# Substitutions in a minibinder against a bacterial four-helix bundle protein

Target sequence: MPETKKPIRSFRDLDVYQNAYKAMLIVHKQILPKLPQHEKFDLFDQLSRSTKAVPRLITEGYTKKHQKAGFQKYIDDAHTESNETIVGLEQCKDLYNIESGLCDQLVDSYDKISRQLFNLAEAWDKFTNRRRTSPPSNDTRGADEQRITT

Starting binder sequence: MSKDEKILALAEEVLKMDFDNSQDIFIRFMDKYGEEIPSPDAALKGFKKWIKKLKALQKEMKKELKKYKKADKKGKKKIIKILIKLIEKYNKLM

Predicted starting complex, target first:
Amino acid sequence: MPETKKPIRSFRDLDVYQNAYKAMLIVHKQILPKLPQHEKFDLFDQLSRSTKAVPRLITEGYTKKHQKAGFQKYIDDAHTESNETIVGLEQCKDLYNIESGLCDQLVDSYDKISRQLFNLAEAWDKFTNRRRTSPPSNDTRGADEQRITT
Amino acid sequence: MSKDEKILALAEEVLKMDFDNSQDIFIRFMDKYGEEIPSPDAALKGFKKWIKKLKALQKEMKKELKKYKKADKKGKKKIIKILIKLIEKYNKLM
């Protein structure tokens, strides 16, 4: 029995959000606890913040999608934080041999997220500019000036 | 609700979708296909083609729903099978 697949109605419906959230949970549960104590305010803190930032920034971009600069800015920032997360995971692996196989899988996951976010942000700019570059429909009857000047 | 009534309701739900100028529909397209798209221009072209396919499915569903209202029992059974296939195609695109 088929069901109708719904369009995106919440940031939670985005695969990129779900994948970023799932990956963040794995990093916090299985990677971060294995860092040595001297990394607490360095690599641990950096990686903790970057992994939490990705789903939050996707959410902020989606929420502000009606603002041209809003959506693209936050999706670009999420792309950046995904790349920072990749570097942090590589550092966990290379400096401490923390979960080398899992780190490789997480790096692959964040690389896919990074590409999705980059392509989304770039295409969004074209999509909104295409809509703005269309000639406006007839604005004929503007005897009505703004009553309040800015 | 009968199985047939559920299929008819799902088709009506698809017909209510507005694919024009929807930011959420574009985000859905990019969430599904965007990893593989090599450029913003390719994304816009692919989006246009994708929208055309969805609108064509809507047109077919609307046609079959009109036929359903006039069909006898045998015809209604055939139309339900067609609507199931159209809904499956819609779900694959979305």

The site on the target, a bacterial four-helix bundle protein, comprised its N-terminal loop and a helical surface including Tyr62, Phe71 and the stretch from Lys112 to Arg131. The 94-residue binder met the loop mainly with helices 1 and 4, and the helical surface with helices 2 and 3.

All structures and outcomes were computed, not measured by experiment. Each mutant was compared with the parent sequence, meaning the best binder design up to that point.

## 1. Phe26 to Met

The binder bearing Phe26 to Met was predicted to engage the target far less tightly than the parent sequence. In helix 2, Phe26 had rested against target Ala123, Trp124 and Phe127. The mutant could not be placed reliably, suggesting that a flexible hydrophobic chain was no substitute for a flat ring. It was discarded.

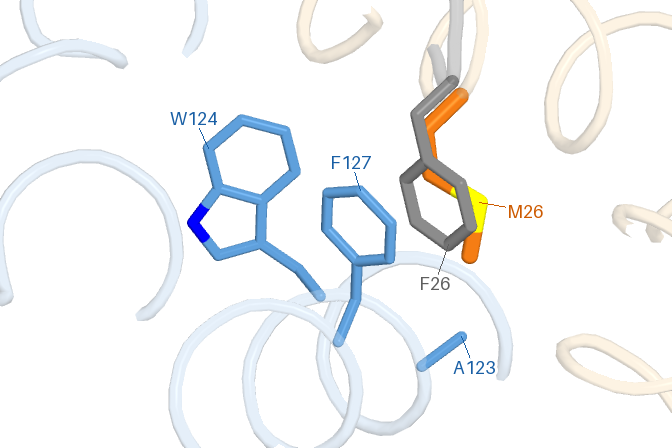
Phe26 to Met beside target Ala123, Trp124 and Phe127, with the old side chain gray, the new one orange and target residues blue. The close-ups each come from a single predicted structure, whose polar contacts are dashed; the text follows the consensus of the predictions, so the two can differ.

## 2. Phe47 to Ala

The Phe47 to Ala mutant was a worse binder than the parent sequence in the prediction. This helix 3 position lost its contact with target Phe127 and touched target Ile148 instead, as did binder Phe26. A methyl group probably could not cover Phe127 as the ring had, and Phe47 was retained.

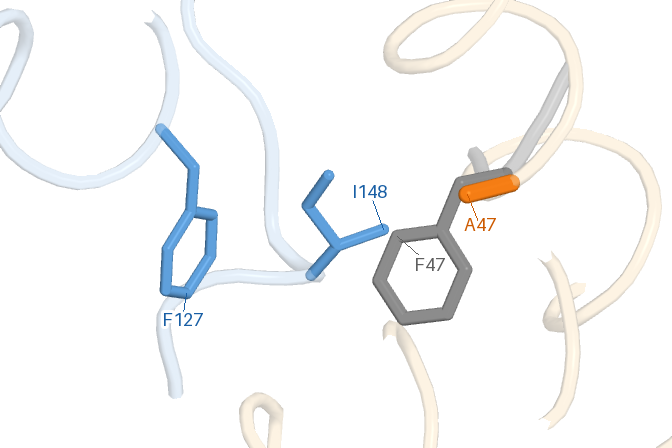
Phe47 to Ala with target Phe127 and Ile148.

## 3. Ile25 to Val, Phe26 to Tyr, Glu35 to Asn, Glu88 to Asn

Against the parent sequence, these substitutions were predicted to leave a poorer binder, with no dependable pose. In the parent, Ile25 had touched target Pro7, Phe26 had lain on the aromatic patch, and Glu35 had formed a salt bridge with target Arg115. Glu88 had no consistent partner. The effects could not be separated, and the set was dropped.

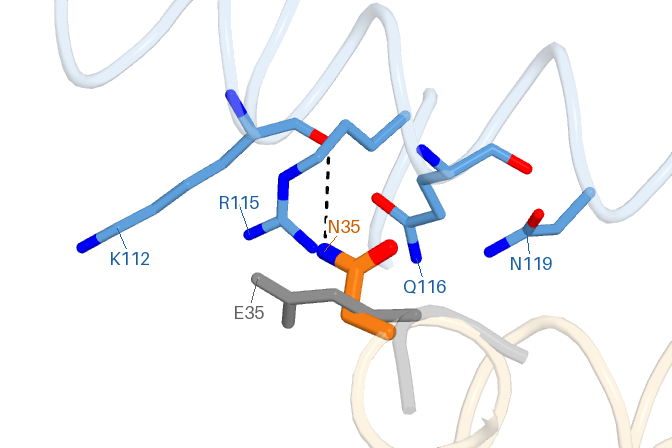
Glu35 to Asn with target Lys112, Arg115, Gln116 and Asn119.

## 4. Arg28 to Pro

Arg28 to Pro was expected to impair binding. Proline kept the contact with target Ile8 and removed a positive charge near target Lys5, but hydrogen bonds from the binder to target Tyr62, Asn119 and the Lys65 backbone disappeared. Lacking a backbone NH, proline may have distorted helix 2. It was not kept.

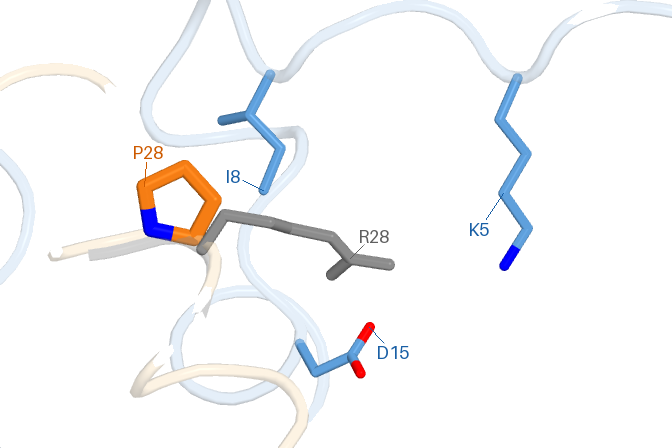
Arg28 to Pro with target Lys5, Ile8 and Asp15.

## 5. Asn21 to Asp

The binder bearing Asn21 to Asp was modelled as engaging the target more tightly than the parent sequence. In the loop before helix 2, Asn21 had only grazed target Arg131. Asp21 formed a salt bridge with target Arg130 and, through its backbone, a hydrogen bond to Arg131. Binder Lys48 also no longer crowded Arg130. A negative charge appeared to suit this basic patch, and the mutant became the parent.

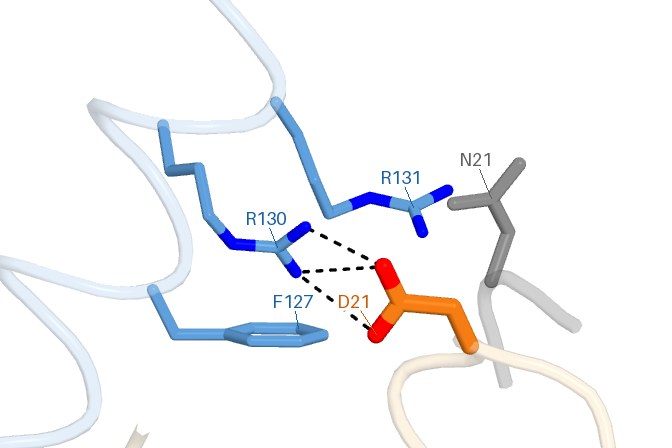
Asn21 to Asp with target Phe127, Arg130 and Arg131.

## 6. Ile27 to Glu

The Ile27 to Glu mutant was computed to be a much worse binder than the parent sequence. Ile27, in helix 2, had nestled among target Tyr62, Phe71 and Trp124. No trustworthy complex emerged with glutamate, plausibly because stripping water from a carboxylate to bury it among aromatic rings is costly. Ile27 stayed.

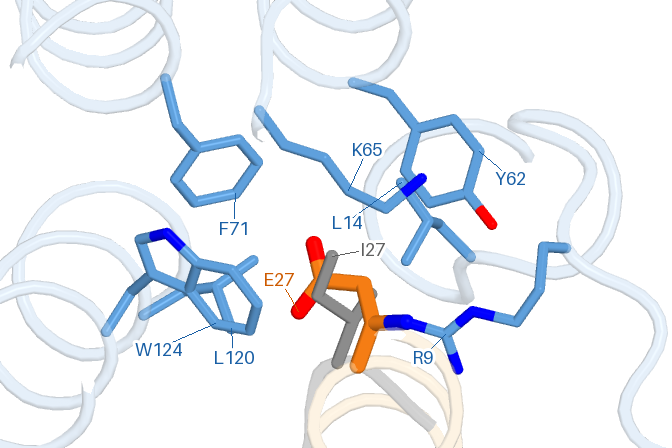
Ile27 to Glu with target residues including Leu14, Tyr62, Phe71 and Trp124.

## 7. Asp21 to Pro, Ser22 to Asp, Phe26 to Leu, Ile37 to Arg

Against the parent sequence, this combination was predicted to leave a far poorer binder. Pro21 kept the backbone bond to target Arg131 but lost the salt bridge with Arg130. Leu26 reached target Phe127 but not Ala123 or Trp124. Arg37 lacked the earlier backbone bond to target Asn119, while position 22 remained marginal. Any of these losses could have contributed, and the set was rejected.

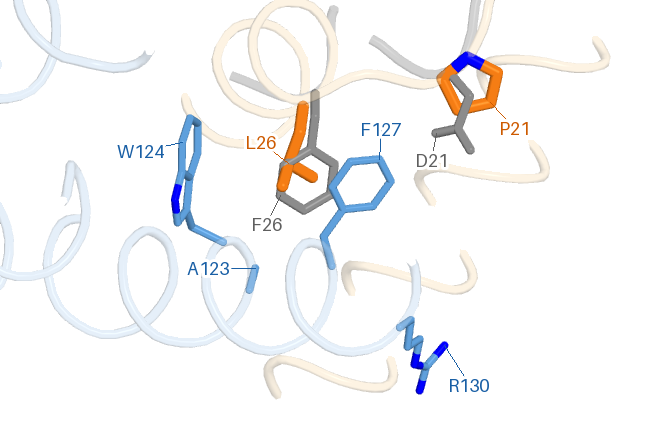
Phe26 to Leu and Asp21 to Pro with target Ala123, Trp124, Phe127 and Arg130.

## 8. Asp31 to Asn, Gly34 to Ala, Glu35 to His, Phe47 to Glu

Together these substitutions were expected to impair binding severely, and the binder's placement became uncertain. Asp31 had hydrogen-bonded to the backbone of target Asp15 and Val16, the backbones of Gly34 and Glu35 to target Asn119, and Phe47 had covered target Phe127. Disturbed polar contacts and a charge beside Phe127 were both possible causes. None of the substitutions was kept.

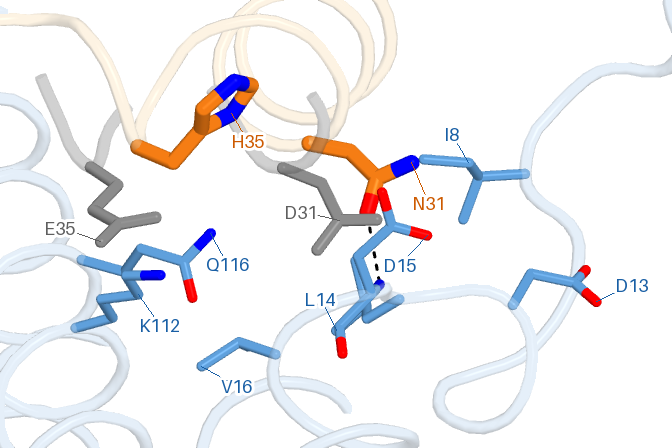
Asp31 to Asn and Glu35 to His with target residues including Asp15, Val16, Lys112 and Gln116.

## 9. Phe26 to Val

The binder bearing Phe26 to Val was predicted to engage the target far less tightly than the parent sequence. No convincing bound arrangement was found. Short, branched valine presumably could not span target Ala123, Trp124 and Phe127 as the ring did, and it was discarded.

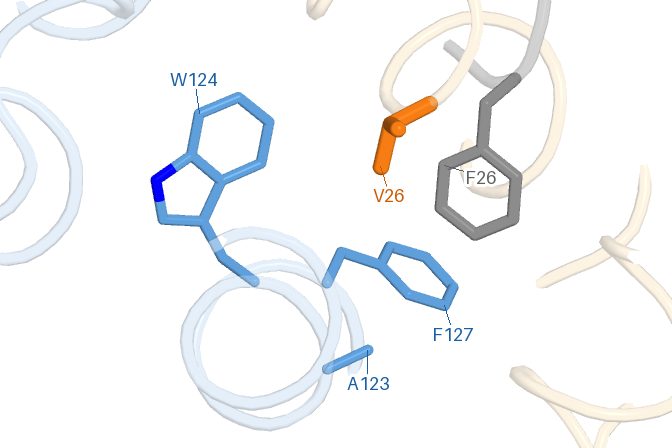
Phe26 to Val with target Ala123, Trp124 and Phe127.

## 10. Arg28 to Gln

The Arg28 to Gln mutant was a better binder than the parent sequence in the model. Glutamine removed the like-charge pairing with target Lys5, kept the contact with target Ile8, and added a contact with Pro7 and a hydrogen bond to the Ile8 backbone. Proline had also removed the charge, so the advantage probably involved glutamine's hydrogen bonding and its compatibility with a helix. This mutant became the parent.

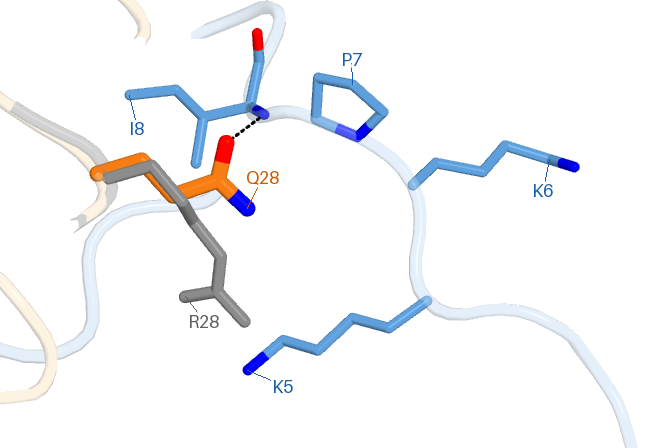
Arg28 to Gln with target Lys5, Lys6, Pro7 and Ile8.

## 11. Lys6 to Met, Leu10 to Val, Tyr90 to Arg, Asn91 to Arg

Against the parent sequence, this set was predicted to leave a poorer binder. In helix 1, Met6 still touched target Met1, but the smaller Val10 kept Thr4 while losing Pro2 and Glu3. In helix 4, Arg90 hydrogen-bonded to target Thr4 and the Lys5 backbone, whereas Arg91 lost asparagine's bonds to the backbone of target Glu3 and Lys5. A looser hold on the loop was a likely explanation, and the set was dropped.

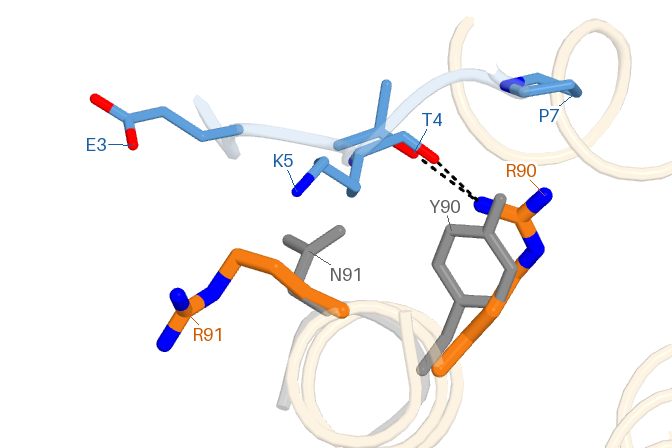
Asn91 to Arg and Tyr90 to Arg with target Glu3, Thr4, Lys5 and Pro7.

## 12. Leu10 to Phe

Leu10 to Phe was expected to make little difference to binding. The ring touched target Glu3 but not Pro2 or Thr4, which leucine had also reached. Gains elsewhere, including a hydrogen bond from binder Gln23 to the target Lys65 backbone, may have offset the losses. The parent sequence was retained.

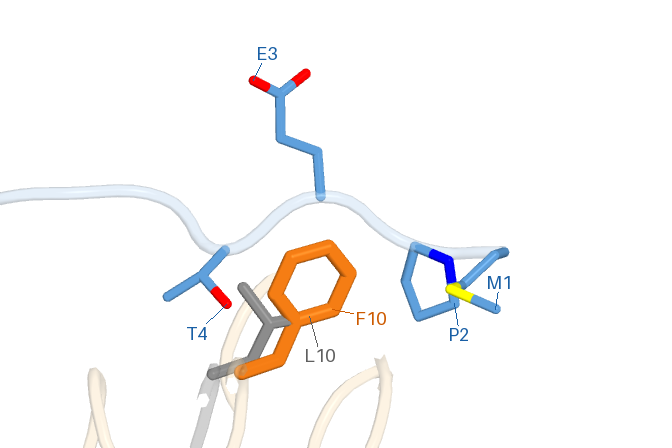
Leu10 to Phe with target Met1, Pro2, Glu3 and Thr4.

## 13. Phe26 to Tyr

The binder bearing Phe26 to Tyr was computed to engage the target far less tightly than the parent sequence, without a reliable pose. Only a hydroxyl had been added, suggesting that the site at target Ala123, Trp124 and Phe127 lacked room or a polar partner for it. This substitution alone might therefore have explained the outcome of mutant 3. Phe26 stayed.

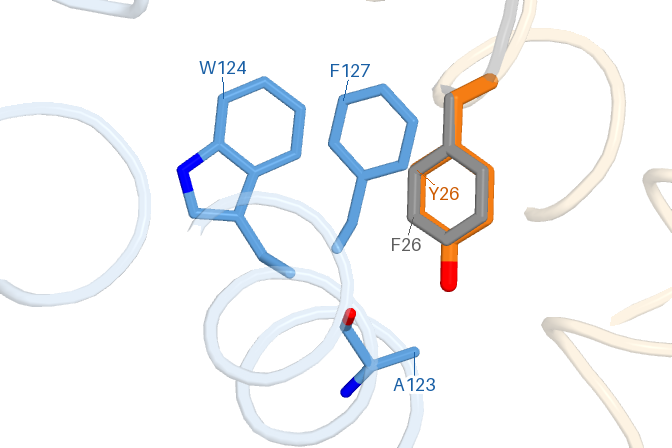
Phe26 to Tyr with target Ala123, Trp124 and Phe127.

## 14. Glu13 to Arg, Glu36 to Gln, Tyr90 to Phe, Asn91 to Leu

This mutant was predicted to be a much worse binder than the parent sequence. Arg13 lost glutamate's salt bridge with target Lys6 and hydrogen bond to Thr4. Phe90 no longer touched the target consistently, and Leu91 lay against target Lys5 without bonding to the loop's backbone. Position 36 lost only a faint contact. The combined loss of polar links to the loop probably mattered, and the set was rejected.

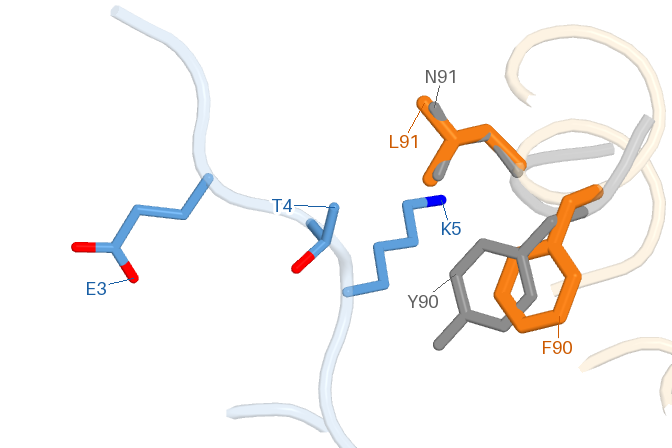
Asn91 to Leu and Tyr90 to Phe with target Glu3, Thr4 and Lys5.

## 15. Ile25 to Met, Glu35 to Asn, Pro40 to Ala, Tyr90 to Lys

Against the parent sequence, these substitutions were predicted to leave a better binder. Met25 reached target Pro7, which Ile25 no longer touched consistently. Where Glu35 had leaned on target Lys112 and bonded to Asn119 through its backbone, Asn35 hydrogen-bonded to Asn119 and the backbone of Lys112 and Gln116. Ala40, in helix 3, exchanged target Glu122 for Ala123 while keeping Lys126. Lys90 preserved the bond to the target Lys5 backbone and added one to Thr4. The richer hydrogen bonding may have helped, though no substitution could be credited alone. All four entered the parent sequence.

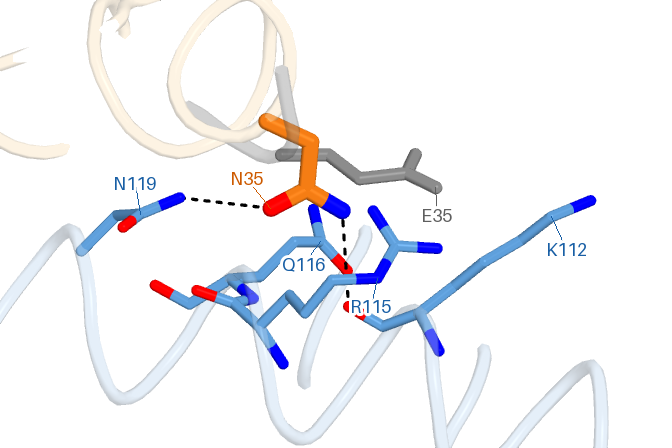
Glu35 to Asn with target Lys112, Arg115, Gln116 and Asn119.

## 16. Asp21 to Asn, Gln28 to Arg, Met30 to Leu, Asp41 to Lys

This combination was expected to impair binding greatly, and it yielded no credible complex. It reversed the favorable substitutions at positions 21 and 28. It also replaced Met30, which had lain along target Asn119, Leu120 and Ala123, and put a positive charge where Asp41 had paired with target Lys126. Poorer charge matching was a plausible cause, and the set was discarded.

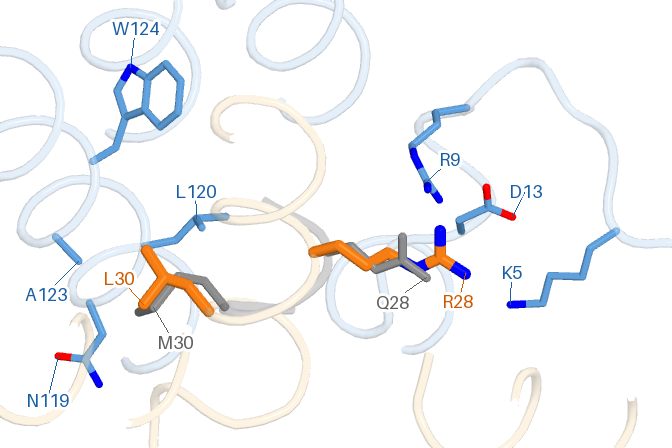
Gln28 to Arg and Met30 to Leu with target residues including Lys5, Asn119, Leu120 and Ala123.

## 17. Gln23 to Glu

The binder bearing Gln23 to Glu was predicted to engage the target about as tightly as the parent sequence. Glu23, in helix 2, stayed against target Trp124 but lost contact with Lys65, including the hydrogen bond to its backbone. The contacts did not explain why this cost so little. Gln23 was retained.

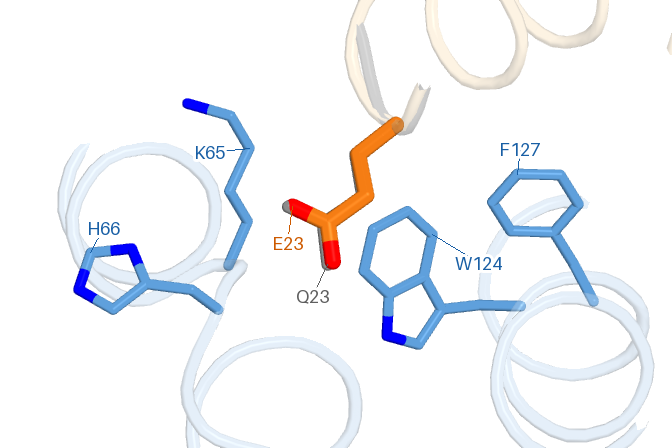
Gln23 to Glu with target Lys65, His66, Trp124 and Phe127.

## The final design and what the target favored

Mutant 15 was the best overall, predicted to bind far better than the starting design and with a confidently modelled interface. It carried Asn21 to Asp, Ile25 to Met, Arg28 to Gln, Glu35 to Asn, Pro40 to Ala and Tyr90 to Lys.

Final binder sequence: MSKDEKILALAEEVLKMDFDDSQDMFIQFMDKYGNEIPSADAALKGFKKWIKKLKALQKEMKKELKKYKKADKKGKKKIIKILIKLIEKKNKLM

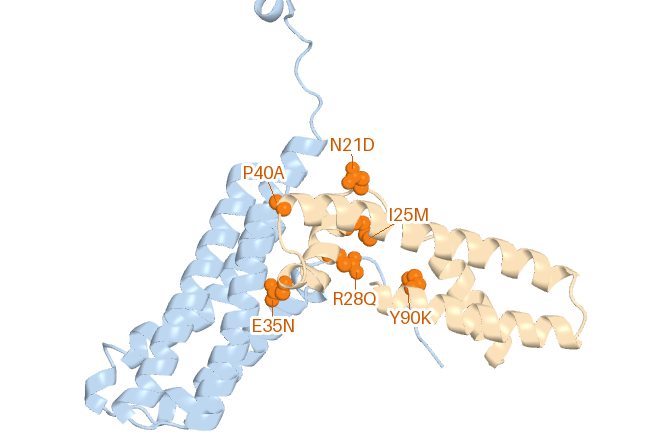
The final complex, with the target pale blue, the binder pale orange and side chains that differ from the start as orange spheres.

The predictions favored a hydrophobic center: binder Phe26 against target Ala123, Trp124 and Phe127, Ile27 among target Tyr62, Phe71 and Trp124, and Phe47 on target Phe127. Position 26 appeared to need a flat, nonpolar ring, since Met, Val and Tyr each fared much worse.

Around that center, they favored an acid at binder position 21 facing target Arg130, and neutral Gln28 bonding to the target Ile8 backbone. Evidence from combined substitutions, and therefore less certain, supported Asn35 beside target Asn119, Asp41 opposite target Lys126, and Glu13, Lys90 and Asn91 as polar partners for the target's N-terminal loop. Binder positions 10 and 23 tolerated the alternatives tried singly.

The predictions argued against replacing Phe26, placing a charge at position 27, shrinking Phe47, putting proline or arginine at position 28 and, more tentatively, giving up hydrogen bonds to the backbone of the target's loop.